Changes to an antibody against a Paraburkholderia surface-adhesin E family protein

The target, a surface-adhesin E family protein from Paraburkholderia: MFRKIGLAAALLGSLAIAHASNWQLIATPNSGDIEIDLSSVSRSGSLVKIWLRRVYPNGFNDGSFAKPVSIRQVRWIIDCQRRSVAQGEIVLYDMQHEILFQTRGAPNDFEDVTPDSTGEAIADRLCKQ

The starting antibody Fv, numbered sequentially along each chain: VH: EVQLVESGGGLVQPGGSLRLSCAASGYTFTNYAINWVRQAPGKGLEWVGWINIIYGRPTYAADFKRRFTFSLDTSKSTAYLQMNSLRAEDTAVYYCAKPYYPAFDFSYAMGVWGQGTLVTVSS VL: DIQMTQSPSSLSASVGDRVTITCSASQDIDGQLNWYQQKPGKAPKVLIYFADELASGVPSRFSGSGSGTDFTLTISSLQPEDFATYYCQQFRSKYWTFGQGTKVEIK

Structure prediction before any mutation:
Amino acid sequence: MFRKIGLAAALLGSLAIAHASNWQLIATPNSGDIEIDLSSVSRSGSLVKIWLRRVYPNGFNDGSFAKPVSIRQVRWIIDCQRRSVAQGEIVLYDMQHEILFQTRGAPNDFEDVTPDSTGEAIADRLCKQ
Amino acid sequence: EVQLVESGGGLVQPGGSLRLSCAASGYTFTNYAINWVRQAPGKGLEWVGWINIIYGRPTYAADFKRRFTFSLDTSKSTAYLQMNSLRAEDTAVYYCAKPYYPAFDFSYAMGVWGQGTLVTVSS
Amino acid sequence: DIQMTQSPSSLSASVGDRVTITCSASQDIDGQLNWYQQKPGKAPKVLIYFADELASGVPSRFSGSGSGTDFTLTISSLQPEDFATYYCQQFRSKYWTFGQGTKVEIK
């Protein structure tokens, strides 16, 4: 499961290490489950990057698209020293799990982590590593 | 500081046009949608629509689709609401608002609002 | 469009009272509802998003609940700063709509 077929599948024998997502449920609000992908964690200095998503089983009508959104995925960048978080890239999937939209966002807007929030829980978990 | 400041309101005659501005500061303008909401004197809130800068697509509430146009000047971190064919019932305070963005919320809730600008359509 | 009907349109209450405001949608909105507070002469402020998620900096005396078509905003012990007008807003459909508002006044 955690192996991806390298370029080569074969010939294929190139060095690509298989990476699979590792989505873990962290909260179950009425609006849908919130998950983090533990396999996507990337650390550099005081910064930790991770993919989060919210899952909409019945679809979420964004208004900007003709199709409902099944998954909204966002790359979080957490500054563990400052205890702040910024939003990076966003990916939206339709009900057939095809990409509706994807940004190339470069996050600049760090905001302090809100006490007693889901964001604080995520930051606490990841910044202790 | 995240701020939104509306301007451009004023007195205009029926059938006239007016352009409102929403100047944004304190955040990366192109990473957030901008909503427009209005409130007639003594009345409730009415959503006019939004322009999702991230998606590059405007959405207008049905009553405004033909008369109102959203646009952006990203070099000035400013959103615009062009209002045409104005009617007396368009008299309102007009707000711009951006999504509240704590940590992990994707609700598009209007978390940061400007102070509003008054448009009066009167003969 | 999804119509949002708030009840009551206004109410009078005393400091310390438990206040309950309801919001009914014309169809199921899958919990896609926000609550706003507006004081006279001020812009609205978000209190609750996704029916029950408290916005940052909002006191814990505010809570939201509900599902399907019926939603409730509760203020467990009304404070002087809570006298305001409250609006619900759905974002289930492409065209977002607000309720007509509930004015909470001093008794």

Every structure and binding effect described here is a computed prediction, not a measurement.

The first mutant changes heavy arginine 57 to asparagine in CDR-H2, where the arginine only grazes target Ser64. The change is predicted to be tolerated. Asn57 makes no lasting contact, and the arginine probably had little to lose in this pose.

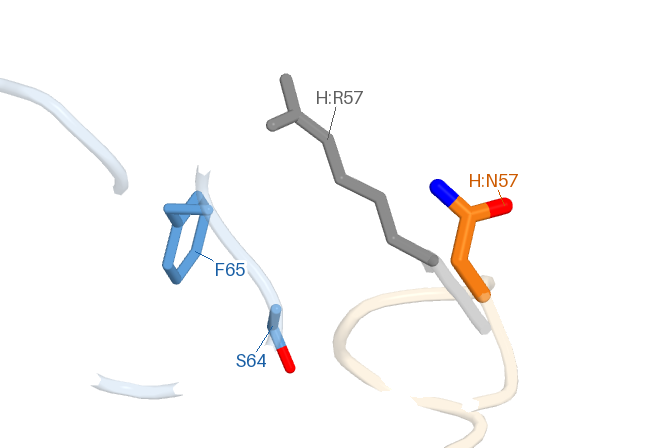
Heavy arginine 57 to asparagine, with the old side chain gray, the new one orange and target Ser64 and Phe65 blue. Each close-up shows one of several predicted models, with close polar atoms joined by dashes; the text counts only contacts that most of the models share.

Next, light arginine 92 goes to tyrosine. This CDR-L3 arginine hydrogen-bonds to the backbone of target Gly59 and, through its own backbone, to Asn61. The mutant ranks lower, and its placement on the target is uncertain. A rigid, bulky ring may fit poorly against this loop.

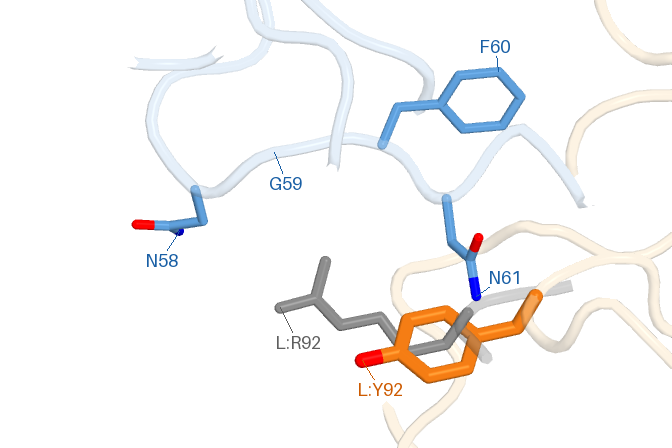
Light arginine 92 to tyrosine, beside target Gly59, Phe60 and Asn61.

Its neighbor, light serine 93, has no regular target contact and becomes asparagine. This is predicted to be harmless. Asn93 just brushes target Asn61, apparently too lightly to matter.

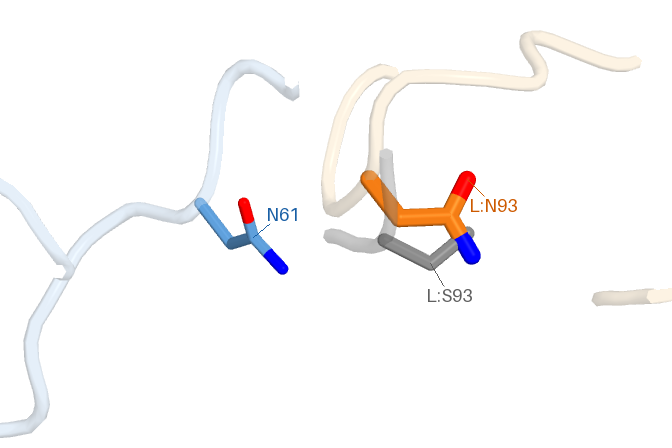
Light serine 93 to asparagine, with target Asn61.

One mutant combines heavy tyrosine 32 to phenylalanine, heavy phenylalanine 104 to leucine and light aspartate 52 to arginine. Tyr32 skims target Asp109 and Glu111, Phe104 rests on Trp76, and Asp52 hydrogen-bonds to Asn30. The combination is predicted to be damaging and gives no reliable pose. Lost aromatic packing or the long, positive arginine could be responsible, but the effects cannot be separated.

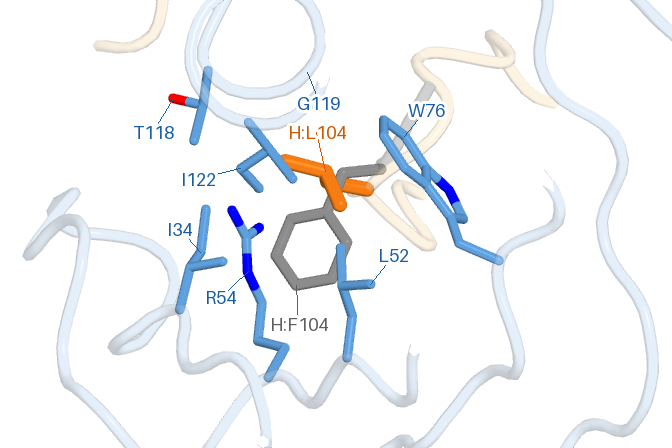
Heavy phenylalanine 104 to leucine, near target Leu52, Arg54 and Trp76.

Heavy tyrosine 55 to isoleucine is paired with heavy phenylalanine 106 to arginine. Tyr55 hydrogen-bonds to target Asp62 and lies against Ser64, Phe65 and Phe101, while Phe106 contacts Arg54, Arg72 and Val74. This mutant is predicted to bind more weakly, with no dependable placement. Isoleucine cannot make the hydroxyl's bond, and Arg106 would face two target arginines, so either could hurt.

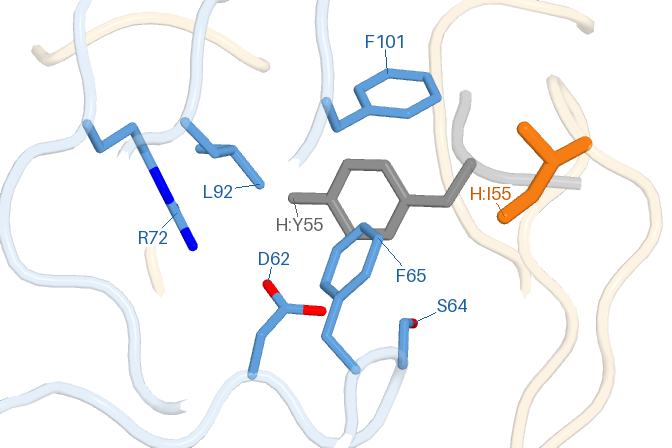
Heavy tyrosine 55 to isoleucine, overlaid near target Asp62, Phe65 and Phe101.

Heavy phenylalanine 106 to tyrosine comes with heavy tryptophan 50 to phenylalanine, at a position touching target Asp62 and Gly63. The pair ranks level with the best design so far. Phe50 meets target Gly63 and Ser64, Tyr106 keeps only Arg72, and heavy Phe104 picks up Arg54. The rings seem able to redistribute their packing.

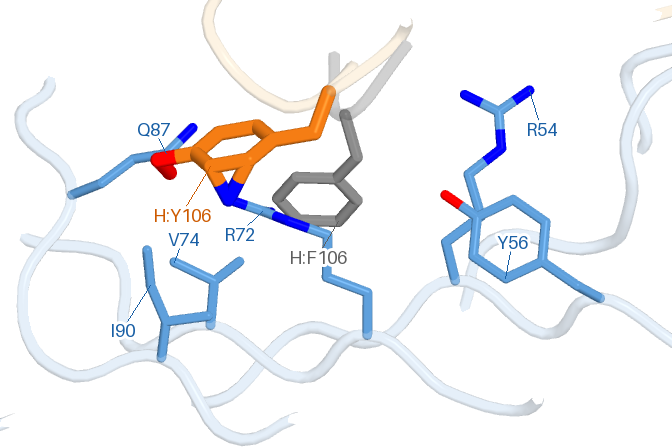
Heavy phenylalanine 106 to tyrosine, near target Arg54, Arg72 and Val74.

Another mutant takes heavy tyrosine 55 to asparagine and heavy tyrosine 108 to tryptophan. Both tyrosines hydrogen-bond to target Asp62, and Tyr108 also leans on Phe60 and Arg72. The changes are predicted to impair binding, and the pose is unresolved. Removing both hydroxyls from Asp62 is a plausible cause, though neither change is tested alone.

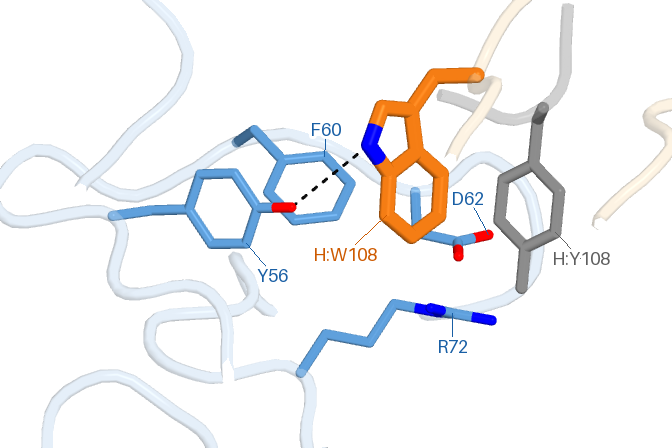
Heavy tyrosine 108 to tryptophan, with target Phe60, Asp62 and Arg72.

In CDR-L3, light phenylalanine 91 goes to tyrosine and light tryptophan 96 to tyrosine. Phe91 sits against target Phe60, whereas Trp96 has no consistent target contact. Together they are predicted to be harmful, leaving no trustworthy pose. The added hydroxyl at 91 may be awkward to bury, or Trp96 may support the binding loops.

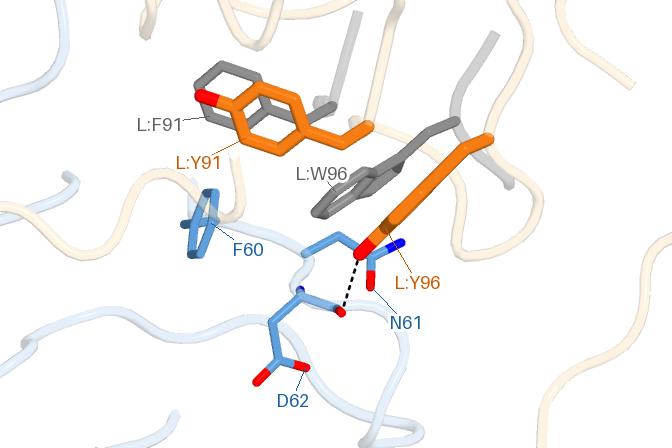
Light phenylalanine 91 and tryptophan 96 to tyrosine, near target Phe60, Asn61 and Asp62.

Heavy phenylalanine 106 to tyrosine returns, with heavy arginine 57 to lysine and light phenylalanine 50 to tyrosine. The heavy residues start with the contacts already described, and light Phe50 touches target Ser31 and Tyr56. The mutant ranks lower and cannot be placed with confidence. Tyr106 and the loss of Arg57 were each tolerated before, so suspicion falls on light Tyr50, without proof.

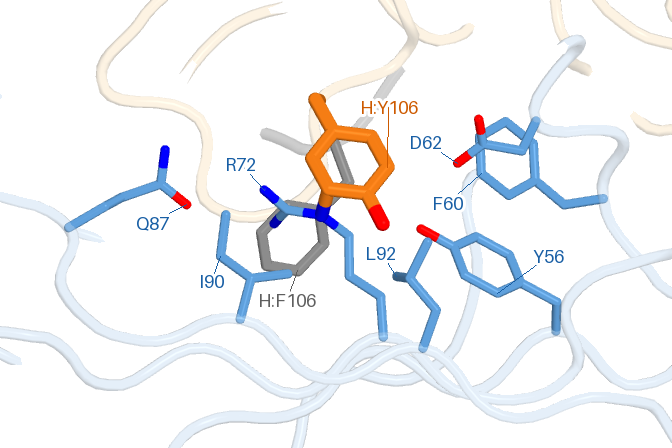
Heavy phenylalanine 106 to tyrosine, near target Arg72, Gln87 and Ile90.

Heavy alanine 103 to isoleucine, in CDR-H3, accompanies light glycine 31 to leucine, in CDR-L1. Ala103 touches target Trp76, and Gly31 has no stable partner. This mutant is predicted to bind far more tightly and becomes the best design so far. The pose shifts: Leu31 lies against target Asn30, while Ile103 holds no steady contact. Heavy Thr28 trades its backbone bond to target Asp109 for bonds and packing with Glu111, and light Asp30 loses its bond to Asn58. The gain may come from reseating the whole antibody, and neither change can claim it alone.

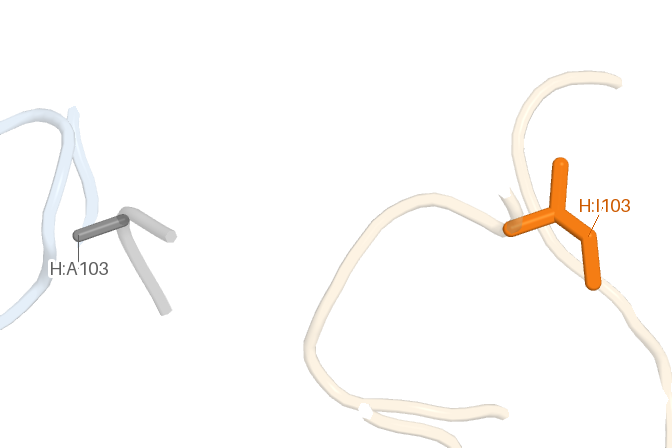
Heavy alanine 103 to isoleucine, superposed, with no target residue close enough to draw.

On this background, heavy phenylalanine 104 goes to tyrosine. Phe104 now contacts target Arg72, Ile90 and Leu92, with a backbone hydrogen bond to Arg72. The change is predicted to be tolerated but is not kept. Tyr104 lies on target Trp76 and bonds through its backbone to Arg54, suggesting that the loop has comparable alternative positions.

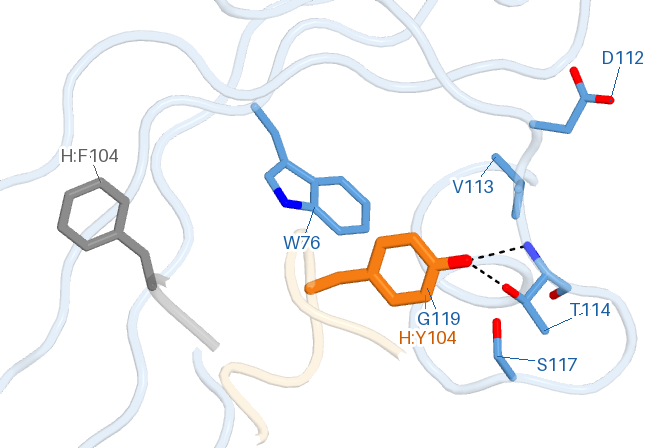
Heavy phenylalanine 104 to tyrosine, superposed, near target Trp76, Thr114 and Ser117.

Heavy tyrosine 100 to glycine joins light aspartate 52 to asparagine and light arginine 92 to asparagine. Tyr100 has no persistent target contact, Asp52 hydrogen-bonds to target Asn30, and Arg92 now rests on Asn61. The set is predicted to be advantageous and is carried forward. Both asparagines keep those contacts, and Gly100 adds none. Heavy Tyr55 gains a bond to target Asp62 and packing on Leu92, and heavy Arg57 bonds to the Ser64 backbone, although heavy Phe104 lets go of Arg72. The benefit may be indirect, through a better-seated CDR-H2, with no single change isolated.

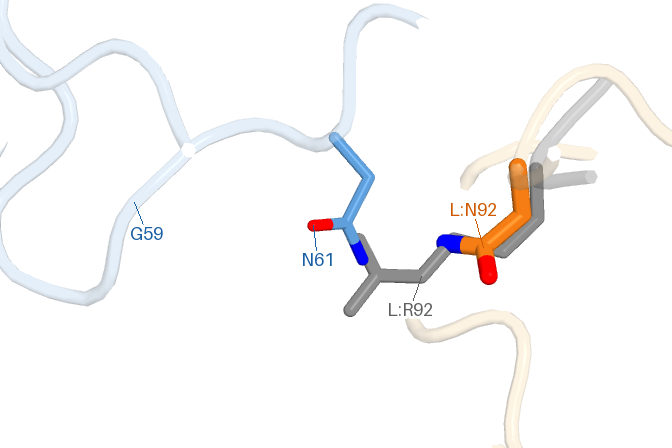
Light arginine 92 to asparagine, beside target Gly59 and Asn61.

Heavy phenylalanine 106, by now only glancing off target Arg54, is changed to leucine. The prediction is neutral, so phenylalanine stays. Leu106 packs against target Arg54, heavy Ile103 reaches Trp76 and light Glu53 meets Ser31, but heavy Asp105 loses its salt bridge to Arg54. These effects probably cancel.

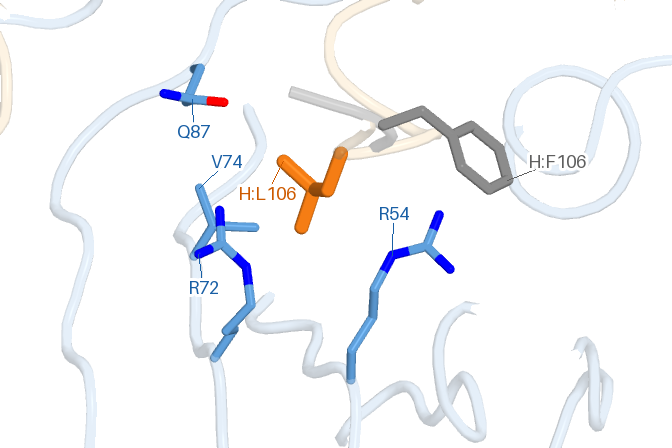
Heavy phenylalanine 106 to leucine, superposed, near target Arg54, Arg72 and Val74.

Light lysine 94 goes to glutamate, where the lysine makes only slight contact with target Gly63. The change is predicted to improve binding and is kept. Glu94 settles against Gly63, and heavy Arg57 gains packing on target Ser64. A closer fit to this loop may help, but the contacts do not explain a preference for negative charge.

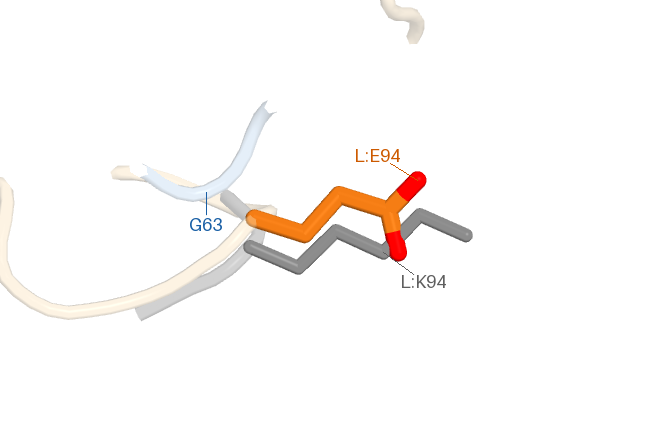
Light lysine 94 to glutamate, with target Gly63.

That mutant is the best overall, carrying heavy Gly100 and Ile103 and light Leu31, Asn52, Asn92 and Glu94. It ranks far higher than the start, and its predicted interface is moderately confident.

Its sequence is: VH: EVQLVESGGGLVQPGGSLRLSCAASGYTFTNYAINWVRQAPGKGLEWVGWINIIYGRPTYAADFKRRFTFSLDTSKSTAYLQMNSLRAEDTAVYYCAKPGYPIFDFSYAMGVWGQGTLVTVSS VL: DIQMTQSPSSLSASVGDRVTITCSASQDIDLQLNWYQQKPGKAPKVLIYFANELASGVPSRFSGSGSGTDFTLTISSLQPEDFATYYCQQFNSEYWTFGQGTKVEIK

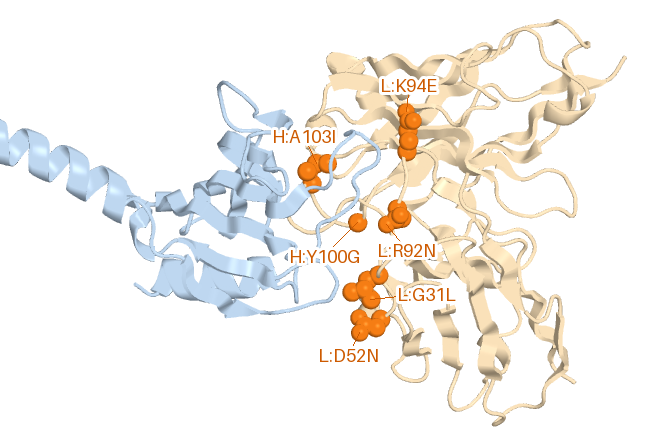
The final complex, with the target pale blue, the antibody pale orange and changed side chains as orange spheres.

The predictions favor aromatic residues around the target's loop from Phe60 to Phe65: tyrosines at heavy 55 and 108 that hydrogen-bond to Asp62, and phenylalanines at light 50 and 91 against Phe60. On the target's strands they favor an aromatic at heavy 104, packing on Leu52, Arg54, Val74 and Trp76, with CDR-H3 backbone bonds to Arg54 and Arg72. At the edges, heavy Thr28 and Tyr32 offer hydroxyls to target Glu111, while light Asn52 and Glu53 supply polar partners for Asn30 and Ser31. Hydrophobic bulk at heavy 103 and light 31 is favored as a pair, as is glutamate alone at light 94, whereas heavy 106 accepts phenylalanine, tyrosine or leucine.

The clearest thing to avoid is tyrosine at light 92. On the weaker evidence of combined changes, the predictions also discourage replacing heavy Tyr55 or Tyr108, adding hydroxyls at light 50 or 91, and placing arginine at heavy 106 or light 52.